The target was a PAAR domain-containing protein from Photorhabdus.

Target sequence: MRSVVEGKKIILKGDTTTTGGDVLNGSGLVNQQRSVACKGDPVFCPACKQTGAIAEGSHLFNIQGIPVALEGHIVNCGCSTGACRLKVRP

Starting antibody Fv, numbered sequentially along each chain: VH: EVQLVQSGAEVKKPGSSVKVSCKASGYTFNLDIYSWVRQAPGQGLEWMGVIFPLFDLANYAQKFQGRVTITADESTSTAYMELSSLRSEDTAVYYCARSPPGRDTKFAYWGQGTLVTVSS VL: NFMLTQPHSVSESPGKTVTISCTRSSGSITSGFVQWYQQRPGSAPTTVIYEYNKRPSGVPDRFSGSIDSSSNSASLTISGLKTEDEADYYCQSGGRHTVTWVFGGGTKLTVL

This is the structural model for those sequences.
């Protein structure tokens, strides 16, 4: 079962985005056999064909001082701000 | 009002195991992060491992991999460290340390320490 | 992984200033926040600096922390030394990739 922080599911390596992208990497903390992603972790966006970074993180939970990424958090890529957001992979 | 109260001192024989408890009081046990740190007599601090109760996940220093098990019991707000195959060089004071939510870089609260003596 | 190297001991007179270094062996000092702990004999450690240069409530402002990327190190500076500052001091850092916490070897501060 996926852990929840601030009422939102945590993001793991391999999760997707609203623009069809993928979270490429995460921290060394492994949940459900996949790395927990944090603010600043790389995300490929096929809509703009760029590797961007997770732009937001939890206010409550860090790994080594870096906020954990949650579903709905913004990805900074080549798209308009707010167009690319993290999703949990079905 | 955060307090960490550890179980009492133990004397153990080589080859046995020890399990030290660390009862947390305060606001949110499962959001905090608990580390175990030991200190041999006259020596420095040595990090052993961590547990993230929210994820029920532990991570260990390589030196202790295979001998240490760190667990948490949310219902009793207690973290545990078990060290097996004890040797005389495992004689040390064992501390639990708590990092508050959103600040896992800082061991803000420390238990009083538990002396474990390994002797024949 | 990496190691943190501290001087084994430092000494200085009351009222003076001392600096304790903490040098990271591999990877950048900026890759993981540095904390500093004070440990008096017979007591558990207490935090005096966290996240490079922040002081917890109750820690006097004569304790300060800094980093120097060119030497790949962090420093704890204690000004206006008092006899109660005599203690062991440990730096600590970590890595998000391995999710580990690493302590330096410790520095014994003597106030003469």
């Amino acid at each position: 079962m996926r852990s929840v922080v601030e009422g939102k599911k945590i993001i793991l390596k391999g999760d997707t985005t609203t623009t069809g992208g993928d979270v490429l990497n995460g921290s060394g903390l492994v949940n459900q056999q996949r790395s927990v992603a944090c603010k600043g972790d790389p995300v490929f966006c096929p809509a703009c064909k760029q590797t961007g970074a997770i732009a937001e993180g939890s206010h409550l939970f860090n790994i080594q001082g870096i906020p954990v990424a949650l579903e709905g958090h913004i990805v900074n890529c080549g798209c308009s701000t707010g167009a690319c957001r993290l999703k949990v992979r079905p | 009002e955060v307090q960490l109260v550890q179980s009492g001192a133990e004397v153990k024989k080589p080859g046995s195991s020890v399990k030290v408890s660390c009862k947390a009081s305060g606001y949110t046990f499962n959001l905090d992060i608990y580390s175990w740190v030991r200190q041999a007599p006259g020596q420095g601090l040595e990090w052993m491992g961590v547990i993230f109760p929210l994820f029920d996940l532990a991570n260990y220093a390589q030196k202790f991999q295979g001998r240490v098990t760190i667990t948490a019991d949310e219902s009793t707000s207690t973290a545990y460290m078990e060290l097996s195959s004890l040797r005389s060089e495992d004689t040390a004071v064992y501390y639990c340390a708590r990092s508050p939510p959103g600040r896992d870089t800082k061991f803000a609260y420390w238990g009083q320490g538990t002396l474990v003596t390994v002797s024949s | 992984n990496f190691m943190l190297t501290q001087p084994h001991s430092v000494s200085e007179s009351p009222g003076k200033t001392v600096t304790i270094s903490c040098t990271r062996s591999s990877g950048s000092i900026t890759s993981g926040f540095v904390q500093w702990y004070q440990q008096r004999p017979g007591s558990a450690p207490t935090t005096v600096i966290y996240e490079y240069n922040k002081r917890p409530s109750g820690v006097p402002d004569r304790f300060s922390g800094s980093i120097d990327s060119s030497s790949n190190s962090a420093s704890l500076t204690i000004s206006g030394l008092k006899t109660e500052d005599e203690a062991d001091y440990y730096c600590q850092s970590g890595g998000r990739h391995t999710v580990t916490w690493v302590f330096g070897g410790g520095t014994k501060l003597t106030v003469l």

All structures and binding outcomes here were model predictions, and experiments might show something different.

Following heavy Gly102 to Arg, the binder was predicted to bind less tightly. This CDR-H3 glycine had hydrogen-bonded through its backbone to target Leu60 and Asn62. The variant could not be placed reliably, but a long side chain may have crowded that close approach.

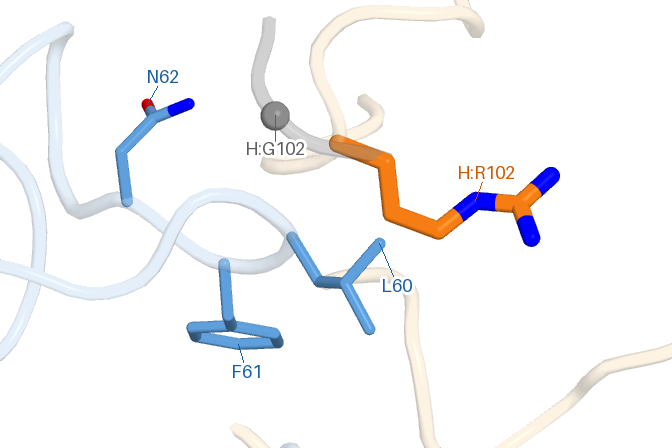
Heavy Gly102 to Arg near target Leu60, Phe61 and Asn62, with the old residue gray, the new orange and the target's residues blue. Throughout, dashed lines are the polar contacts of just the one model drawn; only those that persist from model to model count as bonds in the text.

With heavy Thr105 to Gln, the modelled association deteriorated sharply. The CDR-H3 threonine had rested against target Gln64. No trustworthy pose emerged, so a poor fit of the longer glutamine was only an inference.

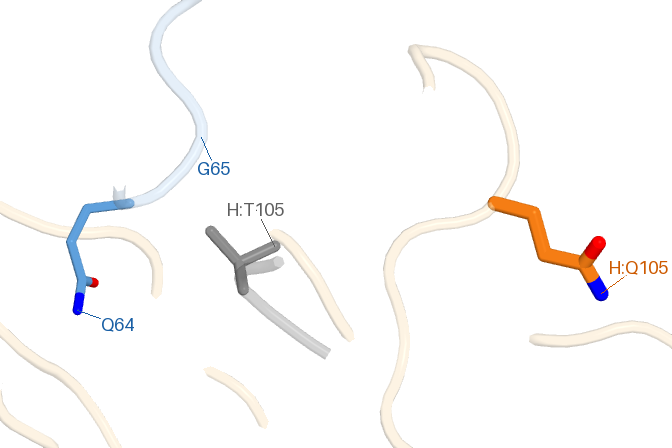
Heavy Thr105 to Gln, overlaid on the earlier pose beside target Gln64 and Gly65.

Heavy Thr105 to Val yielded a looser predicted binder, with no dependable pose. Valine nearly matches threonine in shape but lacks its hydroxyl, which suggested that polarity mattered beside target Gln64. The starting design remained the current lead.

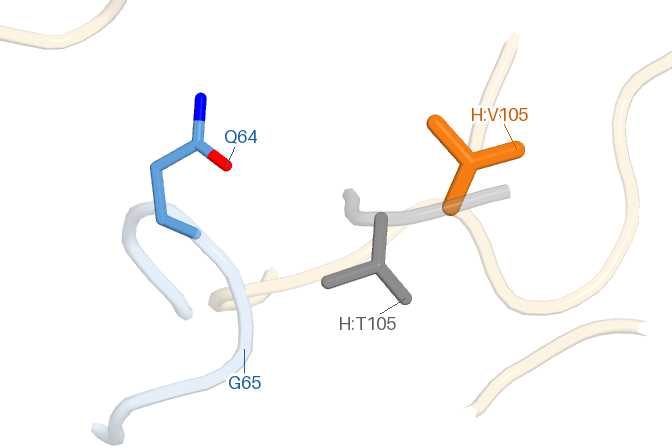
Heavy Thr105 to Val, overlaid on the earlier pose beside target Gln64 and Gly65.

Following light His97 to Gln, the binder was expected to bind about as tightly as the current lead. The CDR-L3 histidine had only grazed target Gly28, and glutamine made no lasting contact, so little seemed to be lost. Heavy Pro101 gained contacts with target Phe61 and Asn62, but the substitution was not kept.

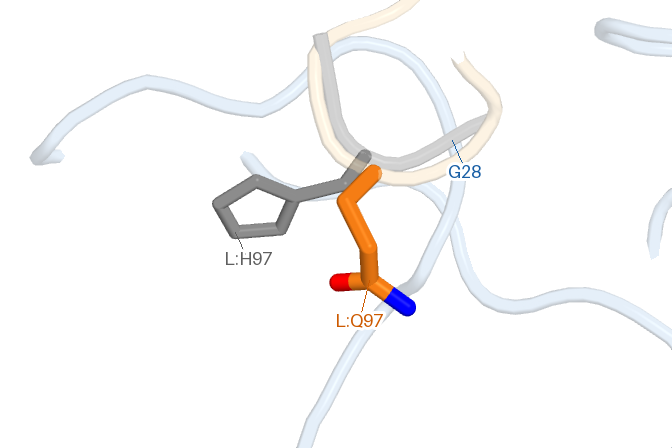
Light His97 to Gln beside target Gly28.

With heavy Leu57 to Ser, the computed association improved, and the variant became the current lead. In CDR-H2, leucine had lain against target Leu29 and Asn31. Serine kept the Leu29 contact and hydrogen-bonded to the backbone of target Val30, suggesting that a small hydroxyl suited this loop's accessible main chain. Heavy Pro101 also gained packing against target Phe61 and a backbone hydrogen bond with Asn62.

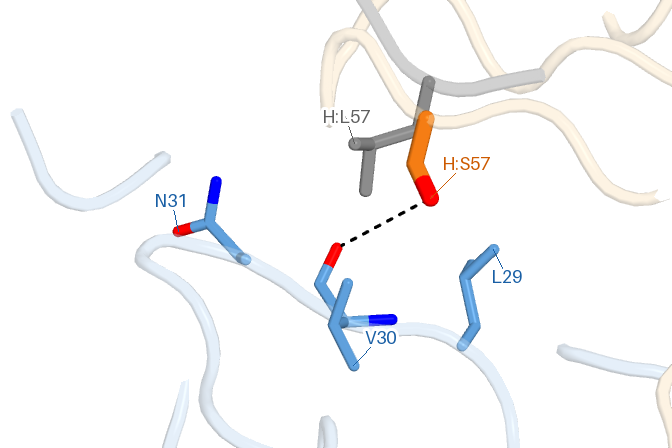
Heavy Leu57 to Ser beside target Leu29, Val30 and Asn31.

Heavy Phe55 to Lys, heavy Thr105 to Leu and light Phe33 to Gln together yielded a much looser predicted binder. In CDR-H2, Phe55 had nestled among target Ser3, Ile10, Leu29, Asn31 and Phe61, while heavy Thr105 had met target Gln64 and light Phe33 had covered target Gly65. A charge in that largely hydrophobic pocket was plausibly costly, but the pose was uncertain and no substitution was isolated.

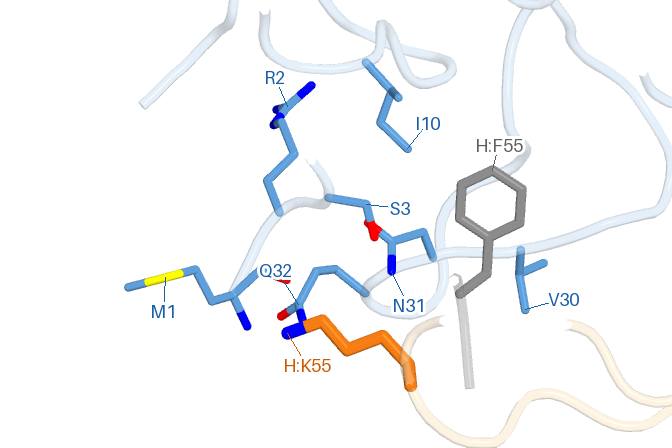
Heavy Phe55 to Lys, overlaid on the earlier pose near target Ser3, Ile10, Val30 and Asn31.

Following heavy Gly102 to Gln, heavy Asp104 to Tyr and light His97 to Val, the binder was predicted to bind less tightly. In CDR-H3, Asp104 had lain along target Asn62, Ile63 and Gln64, hydrogen-bonding to the backbones of Gln64 and Gly65, whereas tyrosine held no stable contact. Heavy Gln102 lost glycine's hydrogen bonds, and heavy Ser57 left target Leu29. Light Val97 preserved the current lead's backbone bond to target Gly28, making the heavy substitutions the likelier cause.

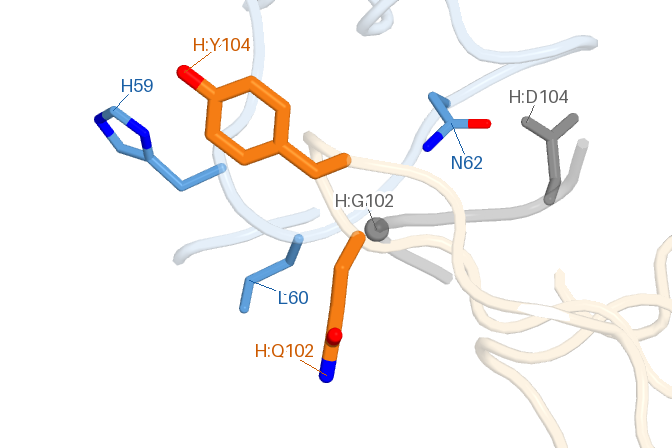
Heavy Asp104 to Tyr and Gly102 to Gln near target His59, Leu60 and Asn62, with the old binder overlaid on the new pose.

With heavy Phe55 to His, the modelled association deteriorated greatly, and the binder's placement was unresolved. The smaller, more polar ring was probably a poor match for target Ile10, Leu29 and Phe61.

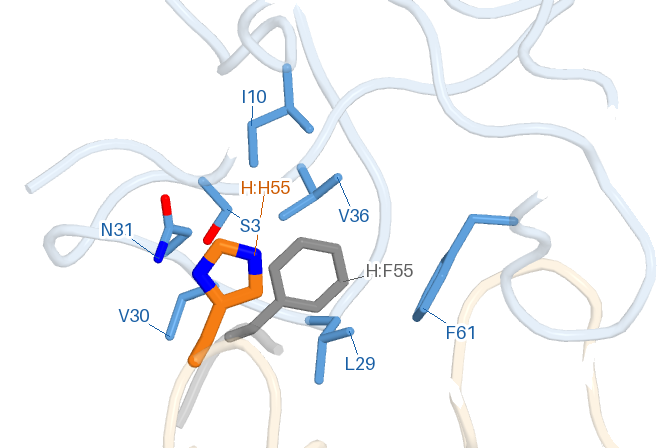
Heavy Phe55 to His, overlaid on the earlier pose among target Ser3, Ile10, Leu29 and Phe61.

Heavy Phe52 to Tyr yielded a much tighter predicted binder, which became the current lead. Both rings sat against target Leu29 and Phe61 from CDR-H2, and the added hydroxyl showed no hydrogen bond to the target. Elsewhere, light Arg96 lost contact with target Gln64. These contacts did not explain the gain.

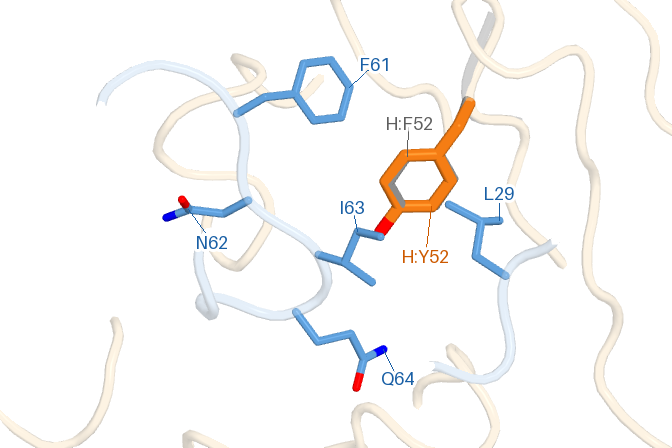
Heavy Phe52 to Tyr near target Leu29 and Phe61 through Gln64.

Following heavy Leu31 to Phe, Tyr52 to Thr and Phe55 to Val, the binder was expected to bind far less tightly. Position 31, in CDR-H1, stayed peripheral, and heavy Thr52 still reached target Leu29 and Phe61. Heavy Val55 met only target Leu29 and Asn31, giving up Ser3, Ile10, Phe61 and Ile63, while heavy Ser57, Asn59 and Pro101 lost hydrogen bonds. Shrinking both aromatics probably left the hydrophobic patch underfilled.

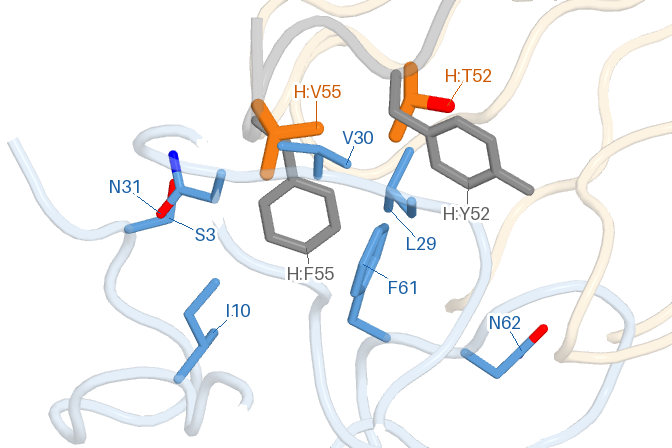
Heavy Phe55 to Val and Tyr52 to Thr near target Ser3, Ile10, Leu29, Asn31 and Phe61.

With heavy Tyr52 to Val, heavy Arg103 to Asn and light Phe33 to Thr, the computed association deteriorated sharply. Valine still touched target Leu29 and Phe61, but heavy Phe55 traded target Leu29 for Val36. Heavy Asn103 lost a faint contact with target Asn62, and light Thr33 no longer covered target Gly65. Losing either ring could have mattered, and this step did not separate the effects.

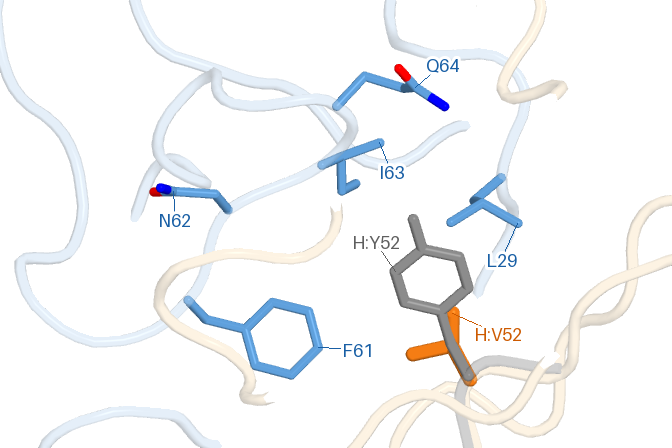
Heavy Tyr52 to Val near target Leu29 and Phe61 through Gln64.

Light Gly95 to Asp yielded a binder predicted to be roughly equivalent to the current lead, and was not kept. This CDR-L3 position hydrogen-bonded to target Gln64 through its backbone, which aspartate could also do. Neighboring light Arg96 lost its contact with target Cys38 and its salt bridge to Asp41, apparently at little net cost.

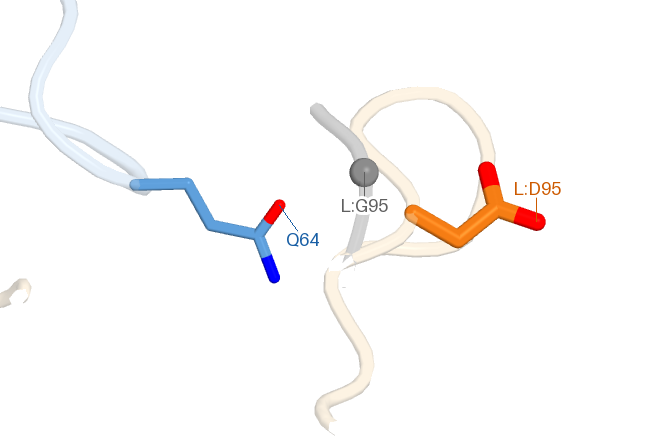
Light Gly95 to Asp beside target Gln64.

Following heavy Phe55 to Tyr, the binder was predicted to bind far less tightly. Tyrosine retained target Ser3, Ile10, Leu29 and Phe61 and made a backbone hydrogen bond to Asn31, but lost Ile63. So modest a change hardly explained the drop, though the pocket may have had no room or partner for a hydroxyl.

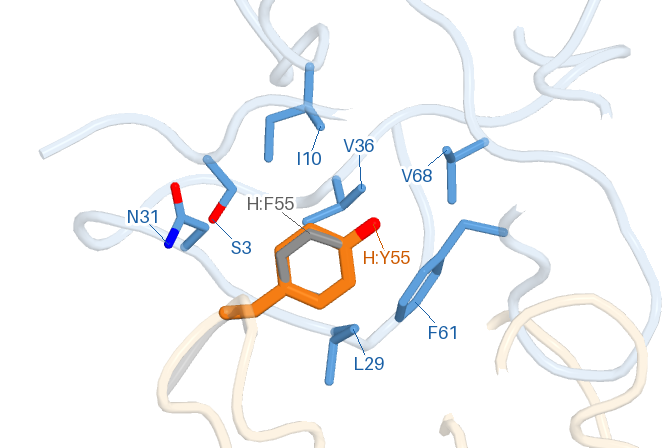
Heavy Phe55 to Tyr among target Ser3, Ile10, Leu29, Asn31, Val36, Phe61 and Val68.

With heavy Tyr52 to Asn, the modelled association deteriorated greatly. There was no reliable structure to inspect, but a short polar amide presumably could not replace a broad ring against target Leu29 and Phe61.

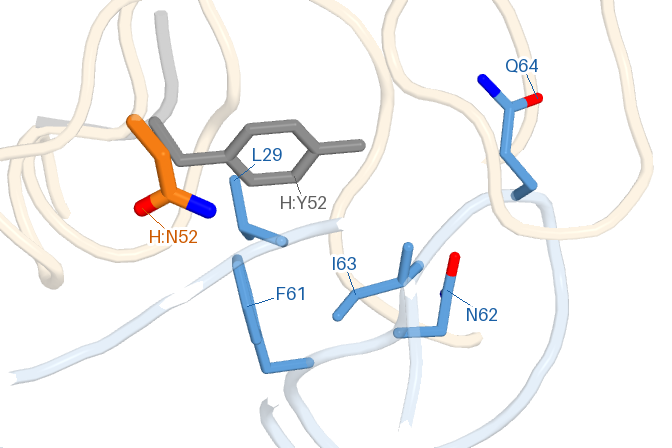
Heavy Tyr52 to Asn near target Leu29 and Phe61 through Gln64.

Heavy Leu31 to Ile, heavy Gly102 to Thr and light Phe33 to Tyr yielded a tighter predicted binder, and all were carried into the current lead. Threonine exchanged glycine's backbone bond to target Leu60 for packing and kept the bond to Asn62. Heavy Ile31 still only brushed target Phe61, and Tyr33 in CDR-L1 still covered target Gly65. Light Arg96 and Val99 gained contact with target Gln64. A compact side chain against Leu60 may have helped, though no substitution could be credited alone.

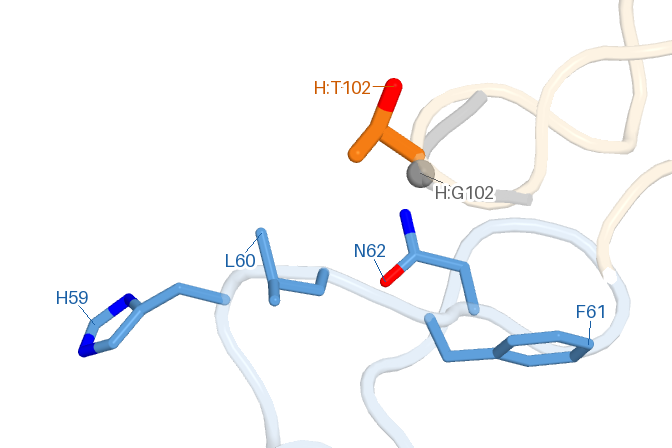
Heavy Gly102 to Thr beside target His59, Leu60, Phe61 and Asn62.

Following heavy Asp104 to Asn, light His97 to Ile and light Trp101 to Tyr, the binder was expected to bind less tightly. Asparagine hydrogen-bonded to the backbones of target Asn62, Gln64 and Gly65 but no longer packed against Ile63 or Gln64. Light Ile97 kept the backbone bond to target Gly28, and light Tyr101 still met target Gln64. However, light Tyr33 left target Gly65 and light Gly95 lost its bond to Gln64, suggesting a poorer joint fit around that target loop.

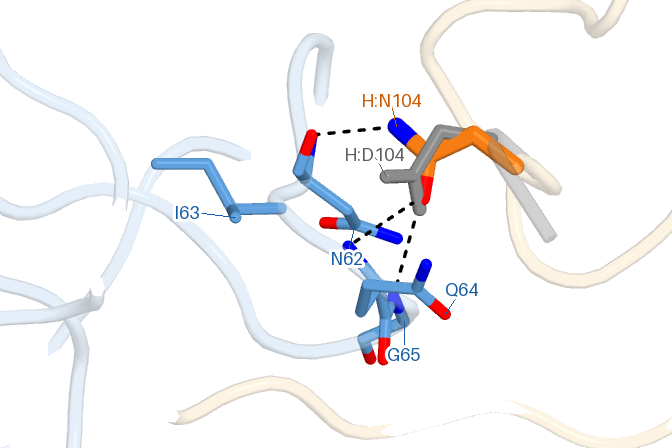
Heavy Asp104 to Asn beside target Asn62, Ile63, Gln64 and Gly65.

The best design overall carried heavy Leu31 to Ile, Phe52 to Tyr, Leu57 to Ser and Gly102 to Thr, plus light Phe33 to Tyr. Its interface was confidently modelled, and it was predicted to bind far better than the start.

Final sequence: VH: EVQLVQSGAEVKKPGSSVKVSCKASGYTFNIDIYSWVRQAPGQGLEWMGVIYPLFDSANYAQKFQGRVTITADESTSTAYMELSSLRSEDTAVYYCARSPPTRDTKFAYWGQGTLVTVSS VL: NFMLTQPHSVSESPGKTVTISCTRSSGSITSGYVQWYQQRPGSAPTTVIYEYNKRPSGVPDRFSGSIDSSSNSASLTISGLKTEDEADYYCQSGGRHTVTWVFGGGTKLTVL

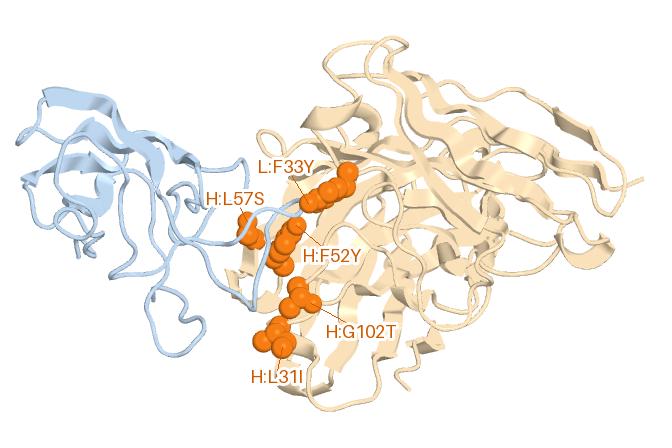
The whole final complex, with the target pale blue, the binder pale orange and side chains differing from the start as orange spheres.

The predictions favored aromatic cover of target Leu29 and Phe61, specifically tyrosine at heavy 52 and phenylalanine at heavy 55, with a small serine at heavy 57 bonding to the target backbone. Along the target loop from Leu60 to Gly65, they favored a compact residue at heavy 102, aspartate at heavy 104, threonine at heavy 105 and an aromatic at light 33, although the evidence for heavy 104 and light 33 came only from combined steps. Light 95 and 97 worked through their backbones and seemed more tolerant.

The predictions disfavored polar or smaller replacements at heavy 55, even tyrosine, as well as loss of the ring at heavy 52, long side chains at heavy 102, and larger or purely hydrophobic ones at heavy 105.